# Swapping side chains on a minibinder for a bacterial Rieske protein

The starting design is a 91-residue minibinder that sits with four strands and a loop against its target, a bacterial Rieske domain-containing protein.

Target sequence: MSVQFPLTNLLPNRGVAALLPGDVQVAVFRTSDDRVYALSNIDPFSRAAVMSRGIVGDRDGVPVAVSPMHKNAFDLRTGVCVDDPEVSLAVFPVRVDAGMVMVGAP

Starting binder: NKGEEQINGKIGKDYEKAAKIIKRVAERVKDEELKKEILEIAKESLEKAKKEGLVVYLSIFSDEKVAFINLFLRPGDEASLAPINVQAELN

The predicted pose of the binder on its target:
Amino acid sequence: MSVQFPLTNLLPNRGVAALLPGDVQVAVFRTSDDRVYALSNIDPFSRAAVMSRGIVGDRDGVPVAVSPMHKNAFDLRTGVCVDDPEVSLAVFPVRVDAGMVMVGAP
Amino acid sequence: NKGEEQINGKIGKDYEKAAKIIKRVAERVKDEELKKEILEIAKESLEKAKKEGLVVYLSIFSDEKVAFINLFLRPGDEASLAPINVQAELN
């Protein structure tokens, strides 16, 4: 079972936090071109559940979320930390259907 | 790191425990309007959770400068959004 919510609950360039079965915390982001992405909410450097408060941005055409802790940027498509490619966040399935965002477990 | 606190787990149906933890962290919030909003939403959300038998999962990180508060309420182990998902500066 996935979490679902109206796209209007997720402002452009913002994130929300969701909790999936098994206590898996996910940060769901919306970019200004209305694509949605889902990554782990756990910042791998601080181990704090803060990614949903991250800043959505762009690095050379690559959409990123920037952690509010330590300012590391993560590729929204792959979860890879752009400044430290050995570090990554889990990526979760997410889609928009009829104005509803649907986030599933990997 | 100095002054760091991290809570990340299932509180269950102990709504008073969840309220006490949130209140303790929120009392440190610098912005009085945000502090009031956090406390009000927490009270309303936990009262609803008590009525409906929802399970509380609480995720907090705080240090001397900032707190991140995520409150999740759900039936059993079902998926949910966080009615509180806040980054707040602390005194």

At the centre, the binder's Phe72 rests on target Ala17, Ala18, Leu19 and Gln25. In the nearby loop, Ser80 and Ala82 form backbone hydrogen bonds with target Leu19 and Ala17, while Leu81 lies against target Phe5 and Ala18. On one flank, Tyr57 and Arg74 meet target Leu19 and Asp23. On the other, Phe61 and Phe68 together cover target Ala48, Val50, Arg53, Pro68 and Met69.

Every structure and effect here is predicted, with no binding measurements involved. Each mutant is compared with the baseline, the best design so far, and residues belong to the binder unless labelled as the target's.

## Asn8Gln and Pro75Lys

Glutamine in place of Asn8, with lysine in place of Pro75, is predicted to be beneficial. The longer amide trades a hydrogen bond to target Gln25 for one to the backbone of target Arg47. Position 75 makes no lasting contact either way, so Gln8 is the likelier contributor, though neither swap is tested alone. Both enter the baseline.

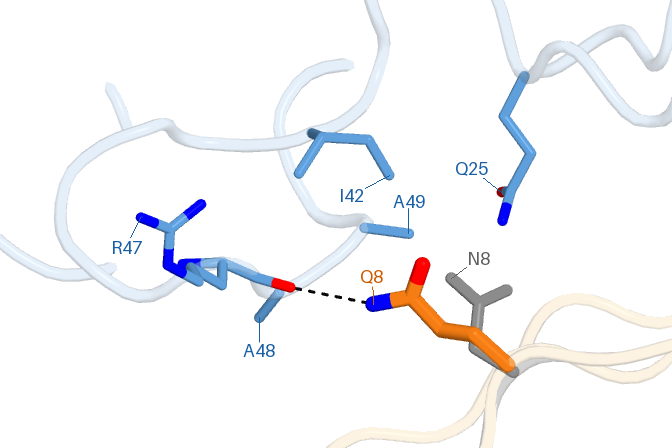
Position 8 near target Gln25 and Arg47, with the old asparagine gray, the new glutamine orange and target residues blue. In every panel, a dashed line is a polar contact in that particular model; some don't hold up in repeat predictions, and the text doesn't count them.

## Tyr57Asn, Ser59Phe, Asp77Val and Ala82Ile

This mutant has asparagine in place of Tyr57, phenylalanine in place of Ser59, valine in place of Asp77 and isoleucine in place of Ala82. It is predicted to be strongly deleterious. Positions 59 and 77 lose their hydrogen bonds to target Gln25 and Gly22. Asn57 gains one to target Asp23 but covers less surface than the ring did, apparently a poor exchange.

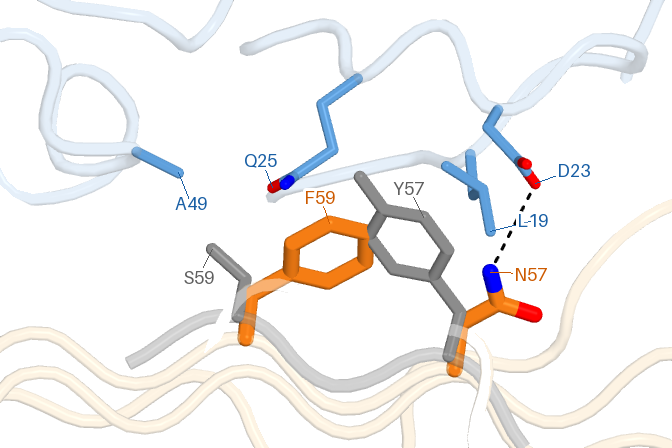
Tyr57Asn and Ser59Phe beside target Leu19, Asp23 and Gln25.

## Gln8His and Phe72Leu

Histidine in place of Gln8 and leucine in place of Phe72 are together predicted to be deleterious. His8 gives up the bond to target Arg47, and the smaller Leu72 no longer reaches target Ala17. New hydrogen bonds from Gln6, Tyr57 and Asn70 do not seem to compensate.

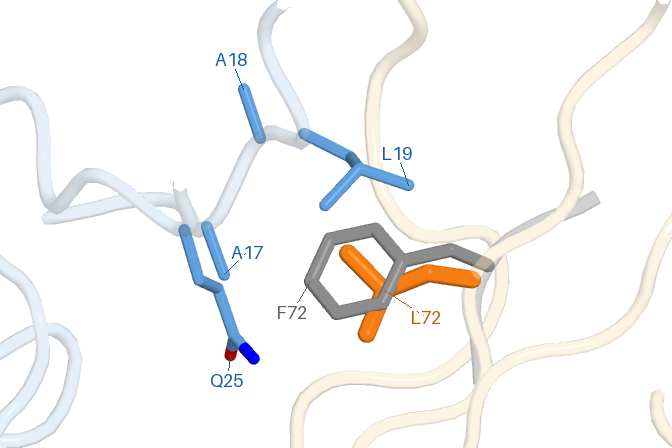
Phe72Leu with target Ala17, Ala18, Leu19 and Gln25.

## Gln8Arg, Ala79Lys, Leu81Ile and Asn85His

With arginine in place of Gln8, lysine in place of Ala79, isoleucine in place of Leu81 and histidine in place of Asn85, the predicted effect is strongly deleterious. Arg8 and His85 keep hydrogen bonds to target Arg47 and Arg53. However, positions 79 and 81 let go of target Val3, Phe5, Ala18 and Leu20, and uncovering that hydrophobic patch is a plausible cost.

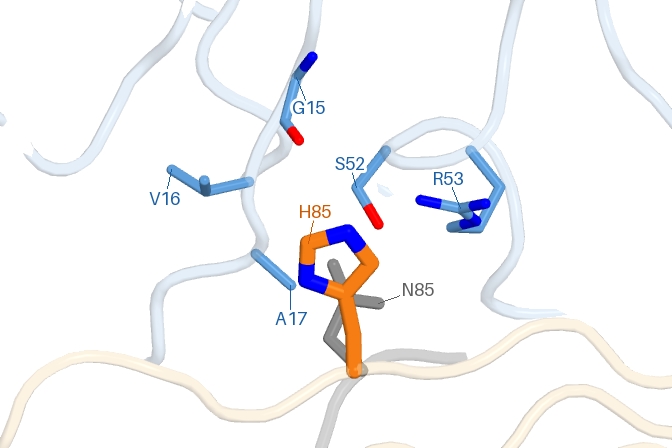
Asn85His near target Val16, Ser52 and Arg53.

## Asp77Arg and Ala82Tyr

Putting arginine in place of Asp77 and tyrosine in place of Ala82 is predicted to be deleterious. Arg77 removes a negative charge near target Asp23, but also the hydrogen bond to target Gly22. Tyr82 leans on target Val16 and loses its backbone pairing with target Ala17. The lost bonds may outweigh any relief from repulsion.

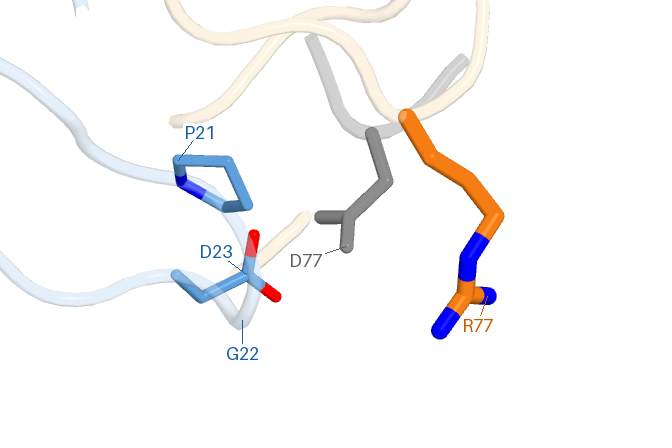
Asp77Arg beside target Pro21, Gly22 and Asp23.

## Phe68Glu, Asn70Trp and Asp77Ile

Next come glutamate in place of Phe68, tryptophan in place of Asn70 and isoleucine in place of Asp77, a set predicted to be severely deleterious. No reliable binding arrangement emerges, so there are no new contacts to interpret. Possibly the largely nonpolar patch around target Val50, Pro68 and Met69 resists a charge, and tryptophan crowds the spot where Asn70 bonded to target Ala49.

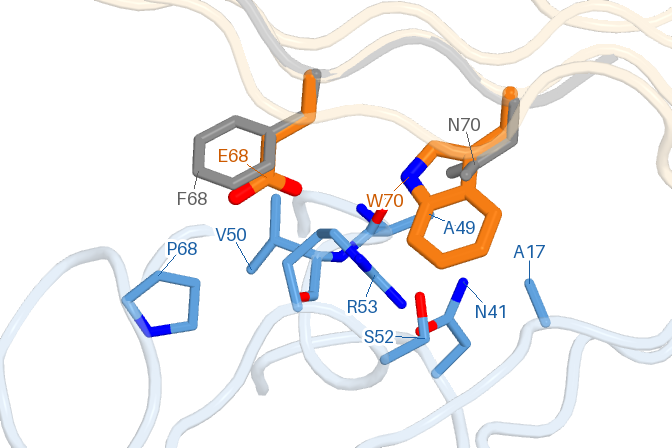
Asn70Trp and Phe68Glu overlaid on the baseline pose, near target Ala49, Val50 and Arg53.

## Asn70Ser, Phe72Glu and Ala82Met

Serine in place of Asn70, glutamate in place of Phe72 and methionine in place of Ala82 are jointly predicted to be strongly deleterious. The binder cannot be placed with confidence. One suspect is Glu72, which would bury a charge where a ring covered target Ala17 through Leu19.

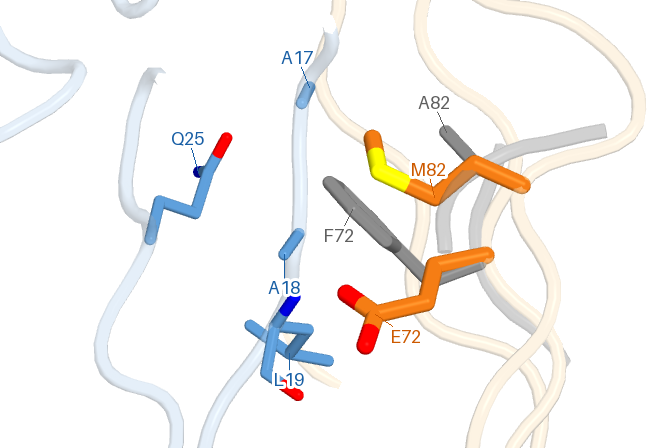
Ala82Met and Phe72Glu overlaid on the baseline pose, by target Ala17, Leu19 and Gln25.

## Asn70Gln, Asp77Thr, Leu81Asp and Gln87Leu

Here the binder takes glutamine in place of Asn70, threonine in place of Asp77, aspartate in place of Leu81 and leucine in place of Gln87. The prediction is a large deleterious effect. Gln70 adds a hydrogen bond to target Asn41, but Asp81 leaves the hydrophobic patch around target Phe5, probably because a carboxylate prefers water. Ala82 also loses its backbone bond, and contact with target Arg53 thins.

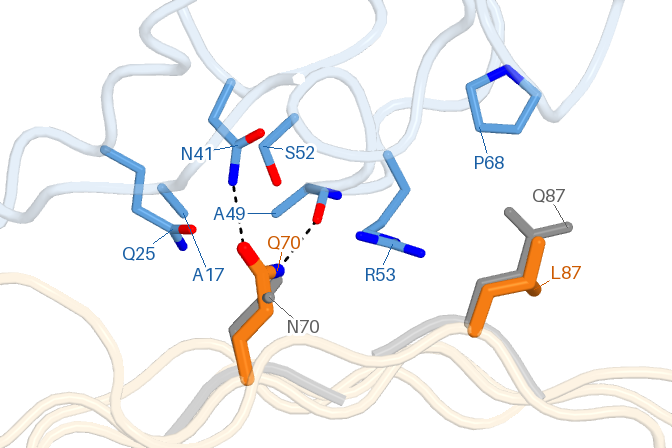
Asn70Gln and Gln87Leu with target Asn41, Ala49 and Arg53.

## Phe72Tyr, Arg74Glu and Ala79Arg

Combining tyrosine in place of Phe72, glutamate in place of Arg74 and arginine in place of Ala79 is predicted to be neutral. Tyr72 preserves the ring's packing and adds a hydrogen bond to target Gln25, while Arg79 stays against target Val3. Glu74 turns a salt bridge with target Asp23 into a meeting of like charges, but Lys10 takes over the bridge. Gains and losses may cancel, and the baseline stands.

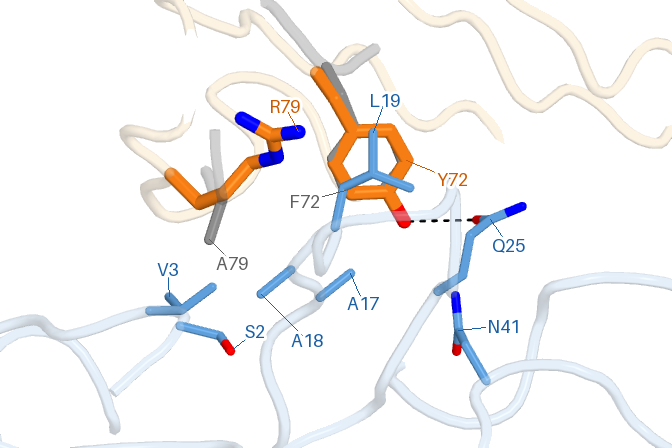
Phe72Tyr and Ala79Arg near target Val3, Leu19 and Gln25.

## Val55Asp, Ser80Val and Gln87Arg

This mutant carries aspartate in place of Val55, valine in place of Ser80 and arginine in place of Gln87. It is predicted to be beneficial and becomes the baseline. Local contacts explain little: Asp55 has no stable partner, Val80 keeps the backbone bond to target Leu19, and Arg87 still lies against target Arg53. Valine's preference for an extended backbone might help, as might a new salt bridge from Lys10 to target Asp23.

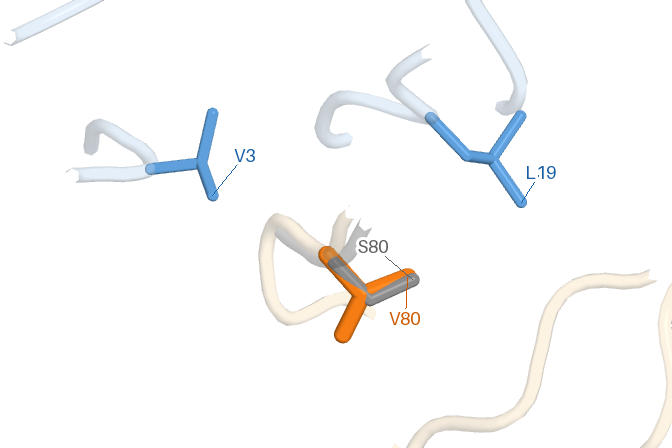
Ser80Val beside target Val3 and Leu19.

## Arg74Leu, Leu81Phe, Ala82Glu and Arg87His

For leucine in place of Arg74, phenylalanine in place of Leu81, glutamate in place of Ala82 and histidine in place of Arg87, the predicted outcome is strongly deleterious. Both salt bridges to target Asp23 disappear. Phe81 also fails to settle on the patch that leucine occupied, suggesting that shape matters there as well as hydrophobicity.

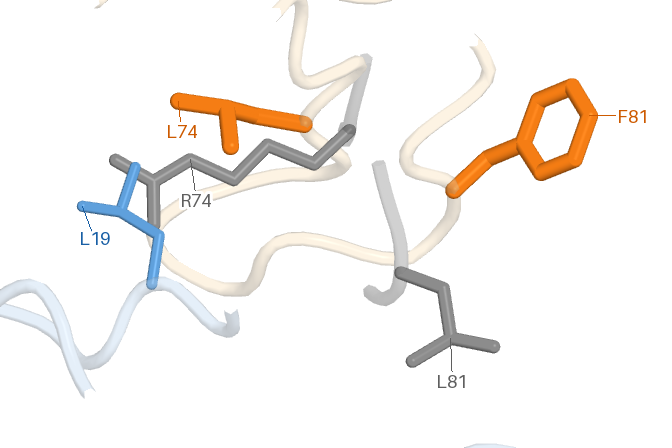
Leu81Phe and Arg74Leu with target Leu19, the old binder overlaid on the new pose.

## Tyr57Trp, Phe68Ile, Val80Glu and Arg87Met

Tryptophan in place of Tyr57, isoleucine in place of Phe68, glutamate in place of Val80 and methionine in place of Arg87 are collectively predicted to be highly deleterious. Where Phe68 spanned target Val50, Arg53, Pro68 and Met69, isoleucine reaches only the valine. Glu80 loses the backbone bond to target Leu19. Extra contacts from Trp57 and Met87 appear insufficient to make up the difference.

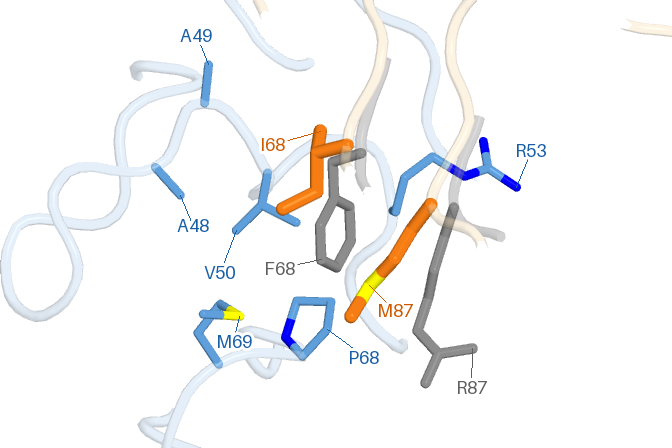
Phe68Ile and Arg87Met among target Val50, Arg53, Pro68 and Met69.

## Tyr57Met and Ala79Gln

Pairing methionine in place of Tyr57 with glutamine in place of Ala79 is predicted to be strongly deleterious. The contacts offer no clear reason. Met57 retains the ring's partners, and Gln79 adds hydrogen bonds to the backbone of target Met1 and Val3, although Ala82 stops packing against target Ala17. Added contacts need not mean a better design.

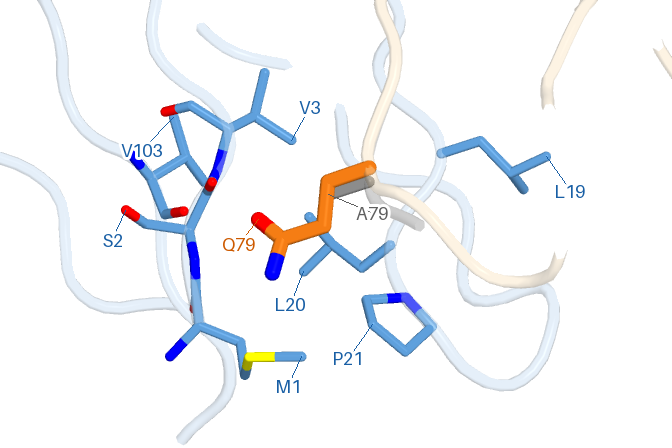
Ala79Gln near target Met1, Val3, Leu20 and Pro21.

## Gln6Ser, Tyr57Val and Phe72Thr

With serine in place of Gln6, valine in place of Tyr57 and threonine in place of Phe72, the change is predicted to be severely deleterious. The binder's position becomes uncertain. All three side chains shrink, which would probably leave target Ala48 and the surface around target Leu19 less covered.

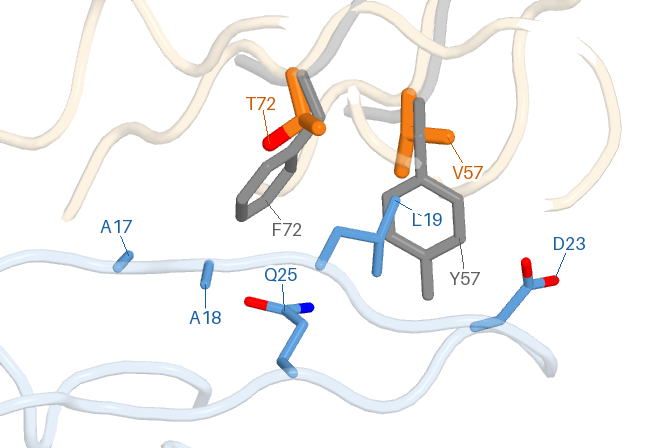
Phe72Thr and Tyr57Val overlaid on the baseline pose, near target Leu19, Asp23 and Gln25.

## Tyr57Ile, Phe61Thr and Phe72Ile

Isoleucine in place of Tyr57, threonine in place of Phe61 and isoleucine in place of Phe72 make a set predicted to be strongly deleterious. Again, no trustworthy complex emerges. Short, branched side chains may be unable to replace the broad rings lying over target Leu19, Ala48 and Met69.

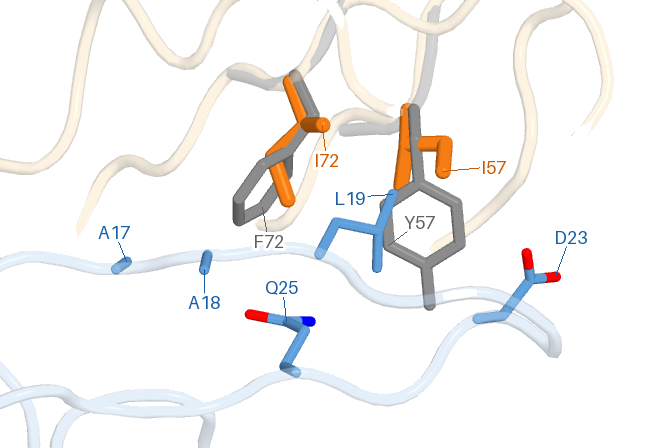
Phe72Ile and Tyr57Ile overlaid on the baseline pose, by target Ala17, Leu19 and Asp23.

## Ala79Lys and Val80Ile

Lysine in place of Ala79, alongside isoleucine in place of Val80, is predicted to be highly deleterious. Lys79 leaves target Ser2, Val3 and Leu20. Ile80 touches target Val3 and Leu19 but loses its backbone bond, and the hydrogen bonds from Asn70 and Asp77 go too. The pattern suggests a poorly seated loop.

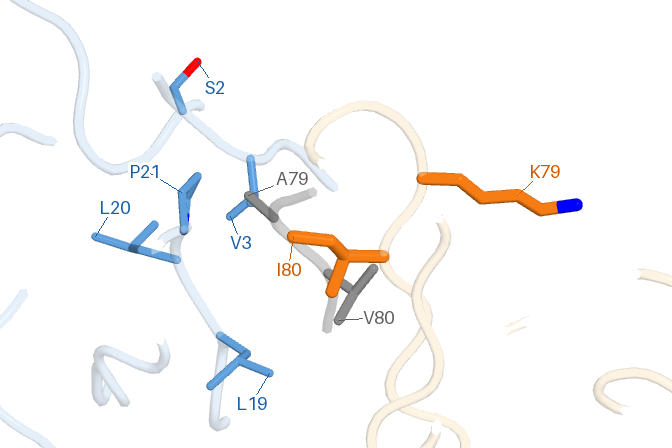
Val80Ile and Ala79Lys beside target Val3, Leu19 and Leu20.

## Arg24Lys, Ser59Ala, Phe61Tyr and Ala79Gly

Now the binder has lysine in place of Arg24, alanine in place of Ser59, tyrosine in place of Phe61 and glycine in place of Ala79. The combination is predicted to be beneficial, and all four swaps join the baseline.

Tyr61 keeps its ring on target Ala48 and Met69, Ala59 and Gly79 only graze the target, and Lys24 has no lasting contact. Ser59's hydrogen bond to target Gln25 passes to Gln8, while Gln6 gains one to the backbone of target Ser46. Smaller residues may let the binder settle differently, but no single swap can take the credit.

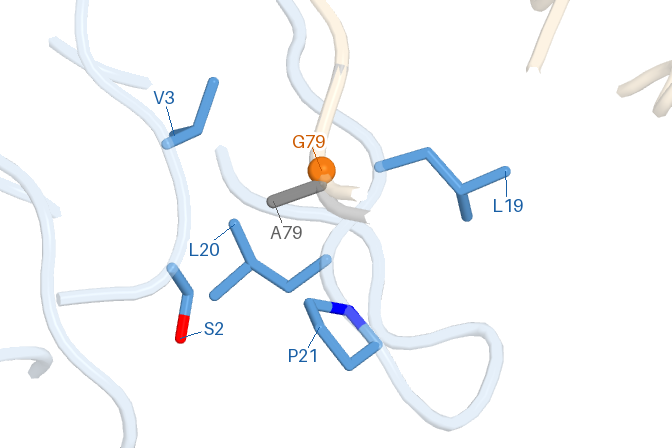
Ala79Gly near target Ser2, Val3, Leu20 and Pro21.

## Glu4Met, Lys10Glu, Arg74Tyr and Leu81Tyr

Introducing methionine in place of Glu4, glutamate in place of Lys10, tyrosine in place of Arg74 and tyrosine in place of Leu81 is predicted to be severely deleterious. The modelled placement is too uncertain to read. Removing both positive partners of target Asp23, and making one negative, is a likely problem, and Tyr81 may fit poorly by target Phe5.

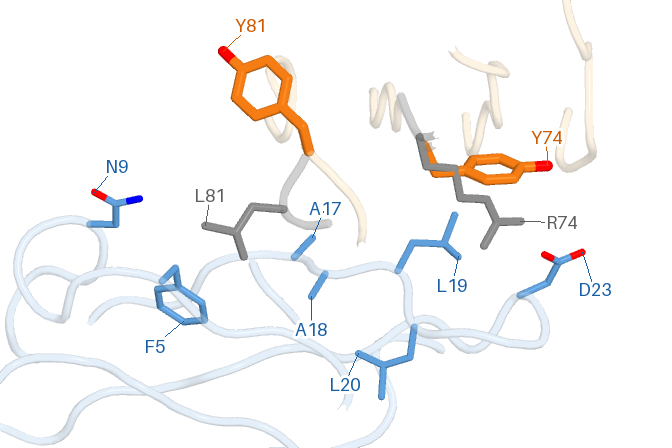
Leu81Tyr and Arg74Tyr overlaid on the baseline pose, with target Phe5, Leu19 and Asp23.

## Tyr61Phe and Arg87Pro

Phenylalanine in place of Tyr61 and proline in place of Arg87 are together predicted to be strongly deleterious. Both positions keep their partners, so their contacts do not explain the drop, though Ala82 loses its packing against target Ala17. Since earlier baselines carry Phe61, suspicion falls on proline, which lacks a backbone NH and can distort a strand.

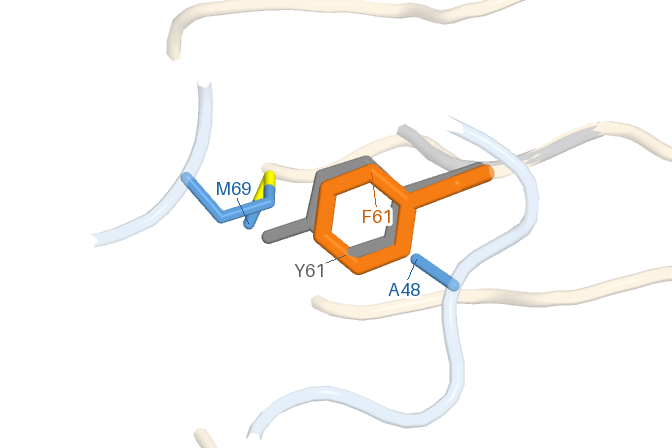
Tyr61Phe against target Ala48 and Met69.

## The resulting design and what the target wants

The best design is the baseline formed by adding Lys24, Ala59, Tyr61 and Gly79 to the earlier Gln8, Lys75, Asp55, Val80 and Arg87. It is predicted to be far better than the start, with a confidently modelled interface.

Final binder: NKGEEQIQGKIGKDYEKAAKIIKKVAERVKDEELKKEILEIAKESLEKAKKEGLDVYLAIYSDEKVAFINLFLRKGDEGVLAPINVRAELN

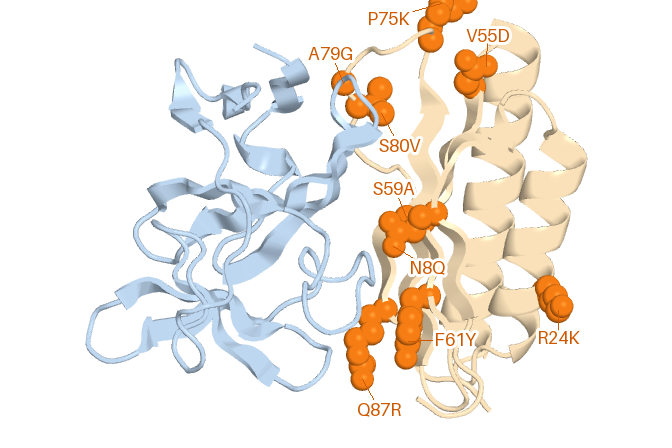
The final complex, with the target pale blue, the binder pale orange and side chains that differ from the start as orange spheres.

Because swaps always come in groups, preferences at single positions are inferences. The predictions favor an aromatic binder face: Tyr57 and phenylalanine or tyrosine at 72 around target Leu19, a ring at 61 over target Ala48 and Met69, and Phe68 across target Val50, Arg53, Pro68 and Met69.

In the loop, they favor backbone hydrogen bonds from Val80 and Ala82 to target Leu19 and Ala17, with leucine at 81 against target Phe5. Glycine or alanine suits position 79, although arginine is tolerated in one combination. Asp77, bonded to target Gly22, stays despite the nearby negative charge.

Around the edges, the predictions favor positive Lys10 and Arg74 beside target Asp23, with Arg87 lying along target Arg53. Amides at 6, 8 and 70 bond to the target backbone at Ser46, Arg47 and Ala49, and Asn85 bonds to target Ser52 and Arg53.

They disfavor acidic residues on the hydrophobic patches, smaller side chains in place of the rings, bulky residues at 82, proline at 87, and loop changes that break the backbone pairing.